# Mutating a minibinder against a DUF3892 domain protein

The target is a DUF3892 domain-containing protein from Chloroflexota.

Target sequence: MTVHLPQPEYRDAPRPRHWSRQSQPIAPAEILVDRLQNGWILGKVVKCQRYEYGPGRSVNIYHFTLTSNGETTQIPVHSNPVVRRLIHENNLQIVPLD

Starting binder sequence: GPPRPRTPRELAELAAELRAFLLKRMRDEEEVGEIVDETLRAARRYPDWSEDDLWDALFALYINREMAKQQ

Predicted complex (target, then binder):
């Protein structure tokens, strides 16, 4: 499967510290990019979780599904141009998070 | 066309706003400073991120720190 990776500056970003869902509910986008560069398969559905944190202020958290050798994990990252471009260029379907 | 880099003045104004927001919600000023600094690194590294994208990044960092305290 061919995956359209983020802009080169994201691919060259400093490697993030090890990410754990238990200690960091929202992952740095660099974790997502690193996994894709290491051959993880990007799922076609992205679940969108919206947080409202003040009057007129909200954030979209996108939950990406990545699979490698039968292992599947969810990588939640905040909305930004890298993430939005990844969704668009790979024709991912956005659905609400249950 | 390519987005222009933020000036130091623009970054300083953003930093003040981010800090003011966090100080209303966090007691630890060092932690506030760390979150603001990390958000500003994103602002410098990614000139194509909007102010809204930077606020989203701030919120993600804030949530991660606050959730870690509950574990």
């Amino acid at each position: 499967m061919t995956v359209h990776l983020p802009q080169p500056e994201y691919r060259d970003a400093p490697r993030p510290r090890h990410w754990s869902r238990q200690s960091q509910p929202i992952a740095p986008a660099e974790i997502l990019v690193d996994r894709l560069q290491n051959g993880w398969i990007l799922g076609k559905v992205v679940k969108c979780q919206r947080y409202e944190y003040g009057p007129g202020r909200s954030v979209n958290i996108y939950h990406f599904t990545l699979t490698s050798n039968g292992e599947t994990t969810q990588i939640p990252v905040h909305s930004n141009p890298v993430v939005r471009r990844l969704i668009h260029e790979n024709n991912l379907q956005i659905v609400p998070l249950d | 066309g390519p987005p222009r880099p933020r000036t130091p003045r623009e970054l300083a104004e953003l930093a003040a706003e981010l800090r003011a927001f966090l100080l209303k919600r966090m007691r630890d000023e060092e932690e506030v400073g760390e979150i603001v600094d990390e958000t500003l690194r994103a602002a410098r590294r990614y000139p194509d991120w909007s102010e809204d994208d930077l606020w989203d990044a701030l919120f993600a960092l804030y949530i991660n720190r606050e959730m870690a305290k509950q574990q």

All structures and binding outcomes described here are computational predictions, not experimental measurements.

## 1. F59Y

F59Y left the modelled interaction about as strong as that of the starting design, which remained the template. Binder Phe59, in helix 3, lay against Tyr51 and Val59 on the target's strands. Tyrosine kept both contacts and also reached target Tyr53, but the broader contact brought no clear benefit.

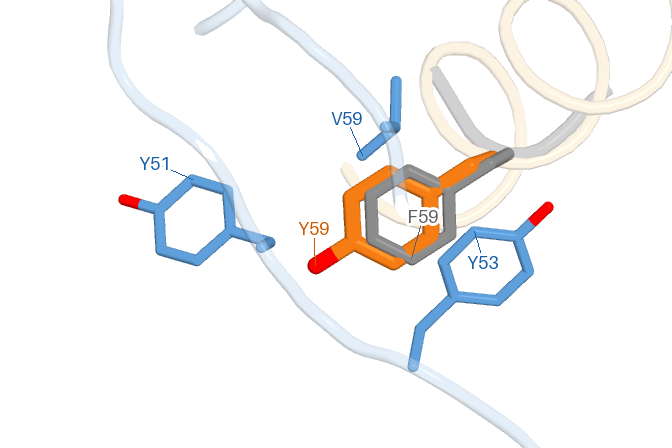
F59Y beside target Tyr51, Tyr53 and Val59, with the old side chain in gray, the new one in orange and target residues in blue. These views use one predicted model apiece and draw its polar contacts as dashes; the text follows the consensus of the predictions, so the two can differ.

## 2. F21L

F21L was predicted to boost binding and became the template. Phe21, in binder helix 1, had rested against target Tyr53, whereas leucine made no consistent contact with the target. Elsewhere, binder Asp48 gained a salt bridge to target Arg85, and target Tyr51 exchanged binder Phe59 for Ile63 as a partner. The benefit was probably indirect, arising from a shift in how the binder sat.

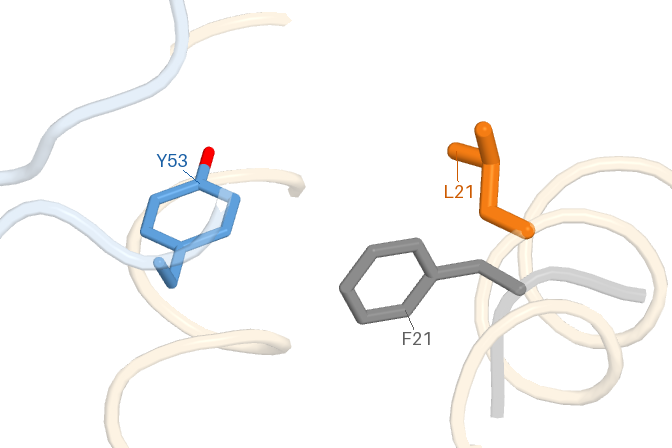
F21L near target Tyr53.

## 3. A60G

With A60G, the modelled interface deteriorated sharply. The methyl group of Ala60, in binder helix 3, had fitted against target Ile26 and His78. Glycine only grazed Ile26 and lost His78. Removing the methyl probably left a gap between the proteins, and glycine's flexibility may also have loosened the helix.

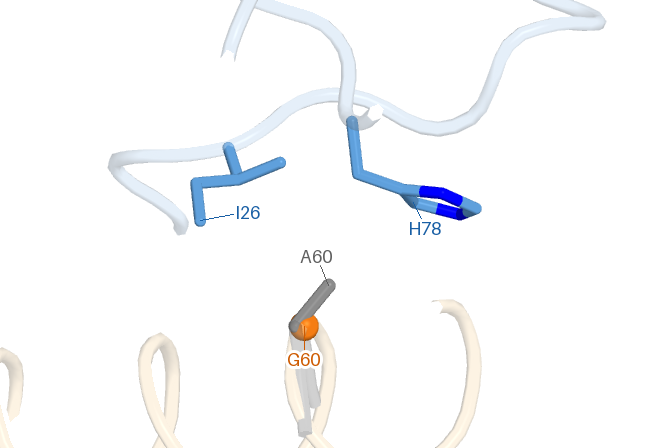
A60G with target Ile26 and His78.

## 4. F59Y

Tried on the Leu21 template, F59Y again came out level in the prediction and was not kept. Either ring at binder position 59 leaned on target Tyr53, and the added hydroxyl found no hydrogen-bond partner on the target. Binder Asp48 no longer sat near the similarly charged target Glu9, but that relief made no evident difference.

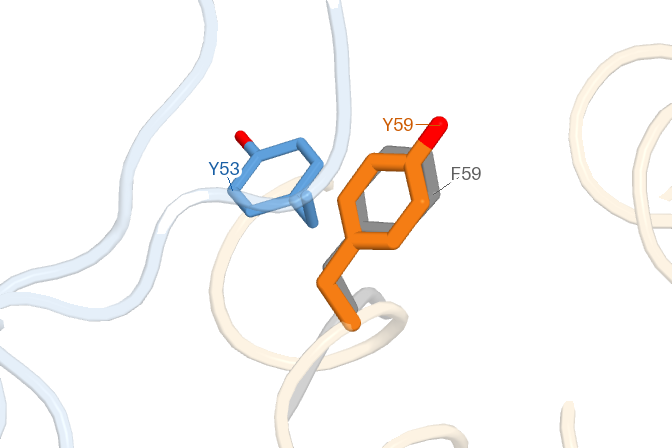
F59Y next to target Tyr53.

## 5. A57E

A57E was neither superior nor inferior by the score, so the template stood. Ala57, in binder helix 3, had only brushed target His78, and the longer glutamate formed a hydrogen bond with it. Meanwhile, binder Trp49 lost its contact with that histidine. One interaction may simply have replaced the other.

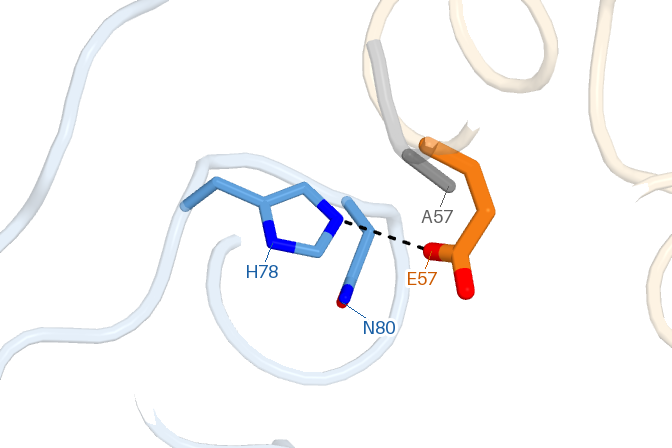
A57E with target His78 and Asn80.

## 6. R45Q+F59N

The double mutation R45Q+F59N was predicted to diminish binding. Arg45, in binder helix 2, had lain along the target loop at Ala13 and Pro14, while glutamine instead touched and hydrogen-bonded to target Glu30. Binder Asn59 stayed against target Tyr53 and added a hydrogen bond to it. Binder Tyr46 and Trp49 also picked up target Val82.

The new contacts may not have repaid the loss of a long charged side chain and an aromatic ring, particularly since polar groups must shed water to enter an interface. Neither mutation could be blamed separately.

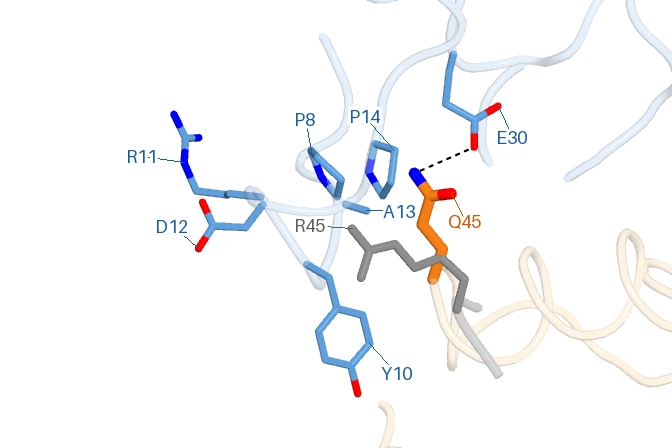
R45Q with nearby target residues, including Ala13, Pro14 and Glu30.

## 7. Y46N

The modelled interaction got weaker with Y46N. From the binder loop after helix 2, Tyr46 had touched target Tyr10 and hydrogen-bonded to target Glu30. The shorter asparagine held on to neither. Binder Phe59 regained target Tyr51, but that apparently did not make up for leaving position 46 without any partner.

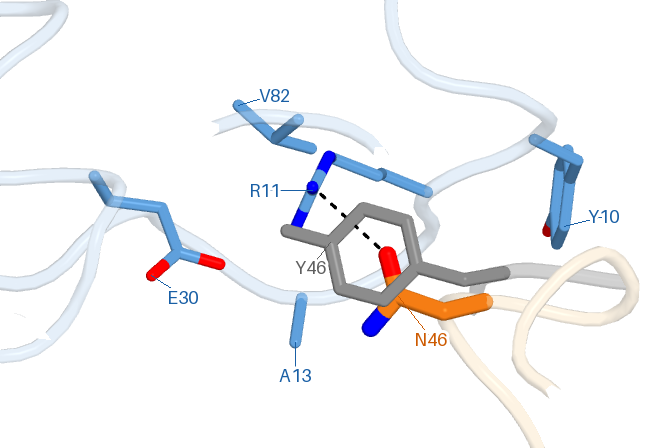
Y46N with surrounding target residues, including Tyr10, Glu30 and Val82.

## 8. I63P

I63P came out far behind in the prediction. Ile63, in binder helix 3, had made hydrophobic contacts with target Ile26 and Tyr51. The proline variant could not be placed on the target with confidence, so its contacts could not be interpreted. Proline lacks the amide hydrogen that a helix needs, and it probably distorted the helix carrying much of the interface.

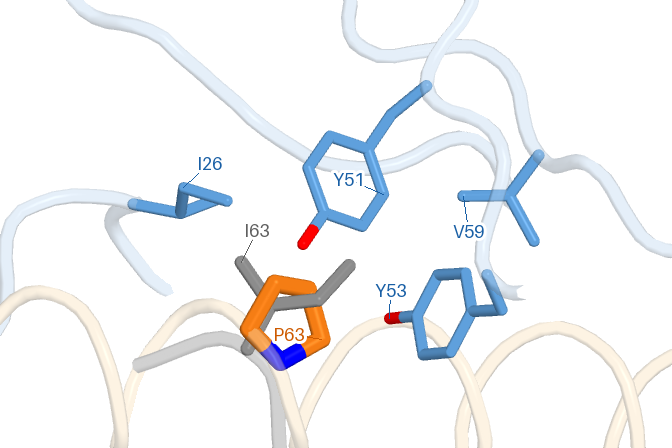
I63P with target Ile26, Tyr51, Tyr53 and Val59.

## 9. A60V

A60V improved the modelled interface and was carried forward alongside Leu21. Valine at binder position 60 touched the same target residues as alanine, Ile26 and His78, but with two more carbons. It probably filled the space between them more completely. That reading also fitted the glycine variant, since the predictions rose with side-chain size from glycine through alanine to valine.

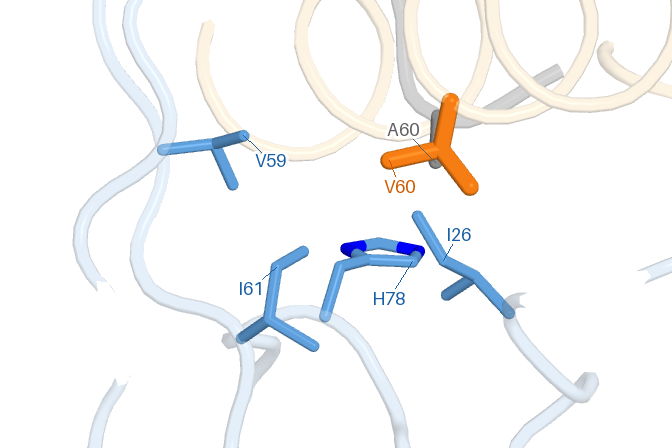
A60V with target Ile26, Val59, Ile61 and His78.

## 10. D48F

By the score, D48F was inferior to the new template. Asp48, in the binder loop before helix 3, had formed a salt bridge with target Arg85 while sitting near the negative charge of target Glu9. Phenylalanine removed both attraction and repulsion, and settled against target Tyr10 and Pro81. The salt bridge seemed to be worth more than these nonpolar contacts, even with an acidic neighbour.

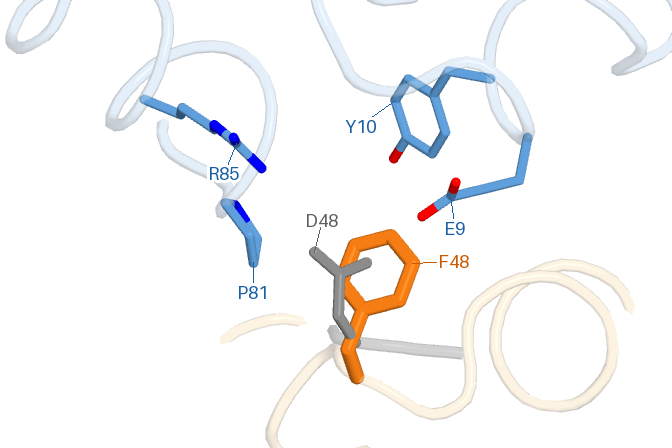
D48F with target Glu9, Tyr10, Pro81 and Arg85.

## 11. D53Q

D53Q weakened the modelled interaction. Asp53, in binder helix 3, had touched target Pro81 and formed a salt bridge with target Arg84. Neutral glutamine kept only the proline contact. Binder Ala68 gained target Ser23 and binder Trp49 lost target His78, but the missing charge pair was the likeliest cause. Like its neighbour Arg85, this arginine on a target helix appeared to favor an acidic partner.

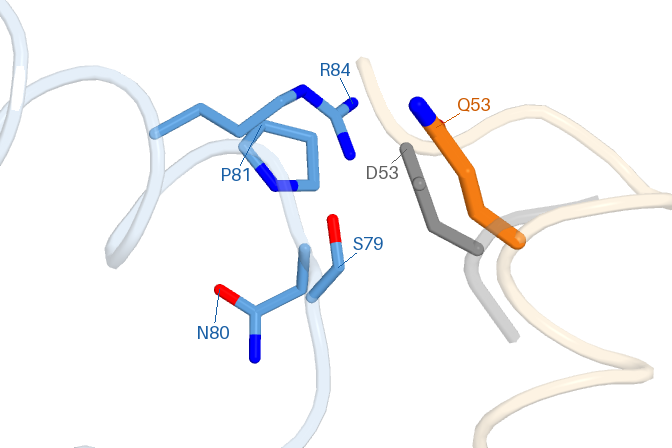
D53Q with target Ser79, Asn80, Pro81 and Arg84.

## 12. L21Y+M67A

L21Y+M67A came out ahead in the prediction and became the template, with Val60 retained. Where binder Leu21 had lacked a stable partner, tyrosine hydrogen-bonded to the backbone of target Tyr53. In binder helix 3, Ala67 kept methionine's contact with target Pro25 despite its smaller size.

Binder Asp52 gained a salt bridge to target Arg57, the backbone of binder Trp55 hydrogen-bonded to target Tyr53, and binder Arg45 exchanged a salt bridge with target Glu30 for a hydrogen bond to the backbone of target Asp12. Binder Ile63 and Asn64 lost contact with target Tyr51 and Pro25, respectively. The added polar links around target Tyr53 and Arg57 offered a plausible explanation, though neither mutation was tested alone.

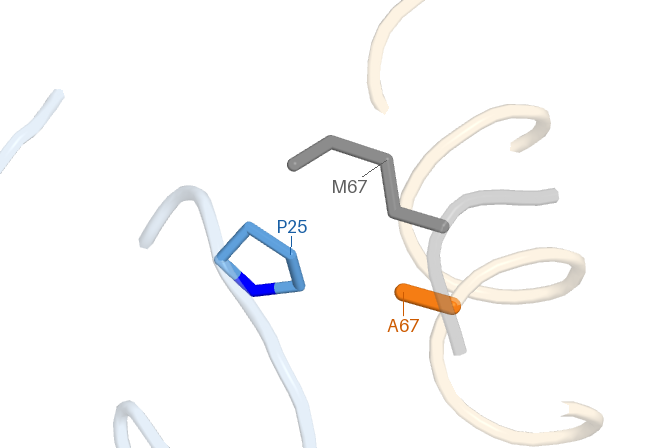
M67A beside target Pro25.

## 13. E17A

E17A made no appreciable difference to predicted binding and was not adopted. Neither glutamate nor alanine at this position in binder helix 1 engaged the target consistently, which probably explained the tolerance. Binder Ile63 lost its contact with target Ile26 without an evident penalty.

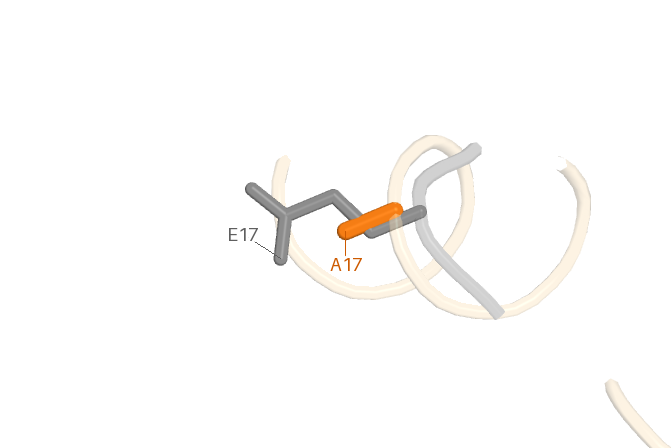
E17A, with no target residue close enough to be drawn.

## 14. D56N

The modelled interface held steady with D56N, and the template was unchanged. Asp56, in binder helix 3, hydrogen-bonded to target Tyr53 through both backbone and side chain, and touched target Val59. Asparagine, nearly identical in shape, preserved all of this, suggesting that the negative charge was dispensable. Binder Ile63 again slipped away from target Ile26.

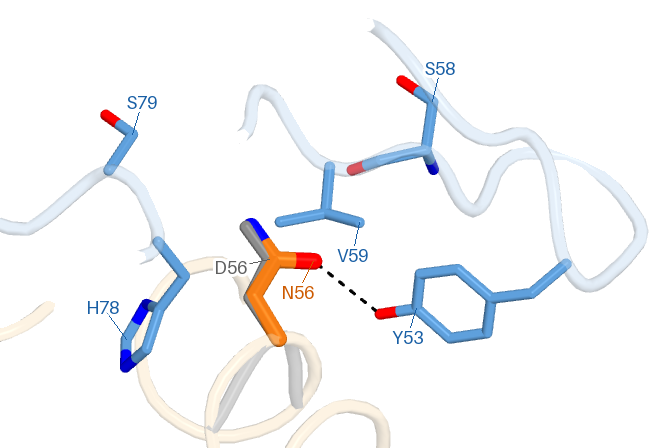
D56N with nearby target residues, including Tyr53, Val59 and His78.

## 15. Y46S

Y46S tied with the template in the prediction and was set aside. Serine in the binder loop gave up tyrosine's hydrogen bond to target Glu30 but touched target Tyr10. Binder Asp48 came near the acidic target Glu9, and the binder's Arg45 and Ile63 lost their links to the target's Asp12 and Ile26.

The Glu30 hydrogen bond was therefore not essential in this model. Serine may have fared better than asparagine because it had some contact with the target, although the two were tested on different templates.

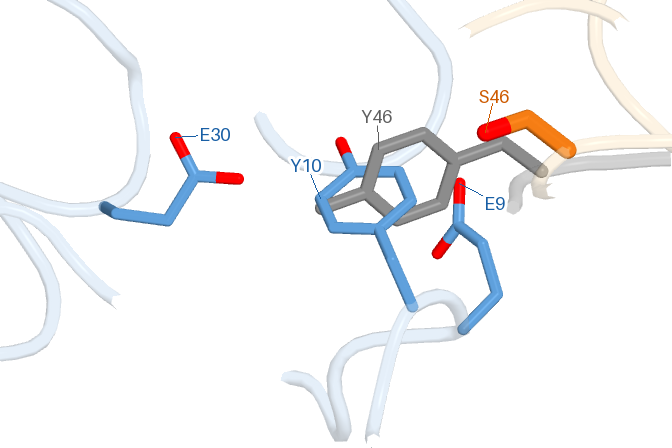
Y46S with target Glu9, Tyr10 and Glu30.

## 16. W55H+D56N

Predicted binding was essentially unchanged by W55H+D56N, which was not carried forward. Like tryptophan, His55 in binder helix 3 lay against target Arg57 and kept its backbone hydrogen bond to target Tyr53. It also hydrogen-bonded to that arginine. Binder Asn56 retained its side-chain bond to Tyr53 and its contact with target Val59, but lost its backbone bond.

Binder Tyr21, Arg45 and Ile63 lost their links to target Tyr53, Asp12 and Ile26, respectively. Since D56N alone had been neutral, the smaller ring seemed an adequate substitute for tryptophan.

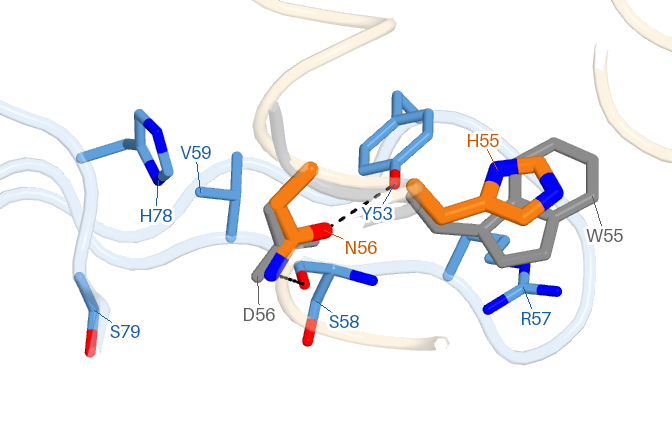
W55H+D56N with nearby target residues, including Tyr53, Arg57 and Val59.

## 17. A68M

With A68M the modelled interaction got neither stronger nor weaker, and the template stayed. Ala68, late in binder helix 3, had only skimmed target Ser23. Methionine made fuller contact, but a small polar loop residue probably offered it little hydrophobic surface to bury. Binder Arg45 and Ile63 once more let go of target Asp12 and Ile26.

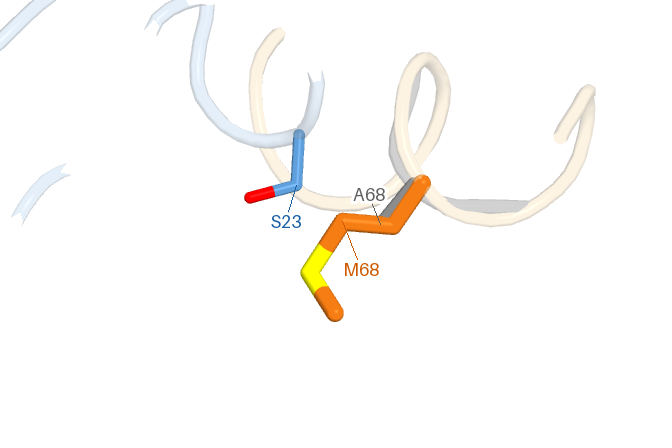
A68M next to target Ser23.

## 18. W55R+N64T

W55R+N64T was predicted to diminish binding greatly. At binder position 55, a ring lying against target Arg57 gave way to a positive charge beside it, and the backbone hydrogen bond to target Tyr53 disappeared. Further along helix 3, binder Asn64 had touched target Gln24 and hydrogen-bonded to the backbone of target Ile26, whereas threonine touched only target Pro25.

Binder Ile63 shifted from target Ile26 to Tyr51, binder Asp56 lost its backbone bond to target Tyr53, and binder Arg45 released target Asp12. Charge repulsion and the loss of the Asn64 anchor were both plausible causes, but their shares could not be separated.

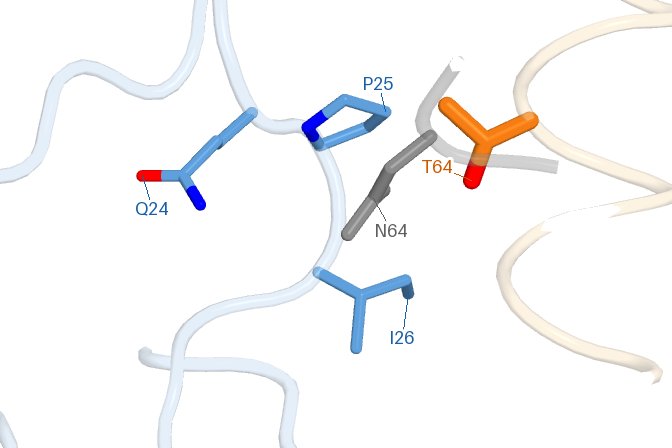
N64T with target Gln24, Pro25 and Ile26.

## 19. D56P

The modelled interface deteriorated with D56P. Proline at binder position 56 still touched target Val59 but made neither of aspartate's hydrogen bonds to target Tyr53. Nearby, binder Trp55 lost its backbone bond to that tyrosine, and binder Asp52 lost its salt bridge to target Arg57. Binder Tyr46 and Asp48 moved close to target Glu9. Unlike asparagine, proline has no hydrogen-bond donor and constrains the helix, which probably unsettled this whole polar cluster.

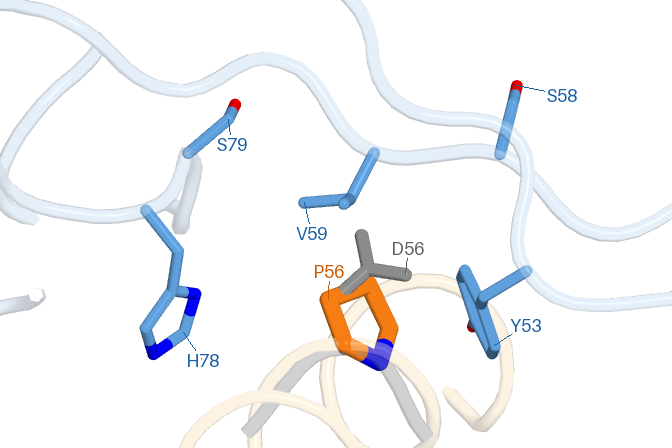
D56P with nearby target residues, including Tyr53, Val59 and His78.

## The final design

The best design was variant 12, which differed from the start by F21Y+A60V+M67A. It came out far ahead of the starting design in the prediction, and its interface was modelled with confidence.

Final binder sequence: GPPRPRTPRELAELAAELRAYLLKRMRDEEEVGEIVDETLRAARRYPDWSEDDLWDALFVLYINREAAKQQ

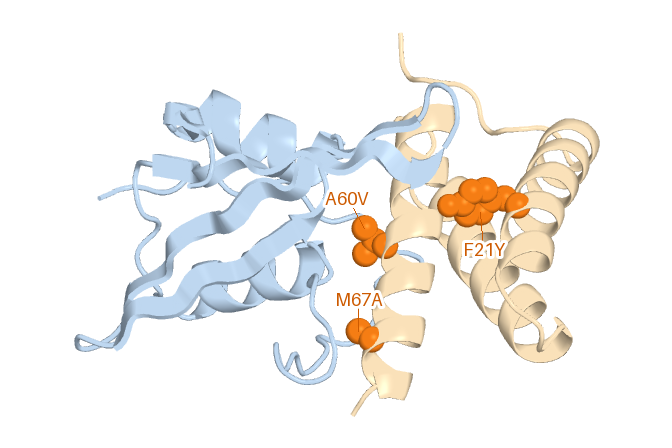
The whole final complex, with the target in pale blue, the binder in pale orange and the side chains that differ from the start as orange spheres.

## What the predictions favor against this target

The predictions favored an intact binder helix 3 with nonpolar side chains toward the target. Valine was the best residue tried at position 60, against target Ile26 and His78, flanked by Ile63 and by either phenylalanine or tyrosine at 59. Alanine sufficed at 67, against target Pro25.

Around these, they favored acidic residues at binder positions 48 and 53, facing target Arg85 and Arg84. At target Tyr53 and Arg57, binder position 55 accepted tryptophan or histidine, and position 56 aspartate or asparagine. Binder Tyr21, Arg45, Asp52 and Asn64 supplied further polar links, and Trp49 covered target His78, Asn80 and Pro81, though their individual contributions were not isolated.

The changes to avoid were glycine at binder position 60, proline at 56 or 63, asparagine at 46, removal of the charge at 48 or 53, and the pairs R45Q+F59N and W55R+N64T. Added contacts at 57 and 68 brought no predicted gain, whereas a fuller fit against target Ile26 and His78 did.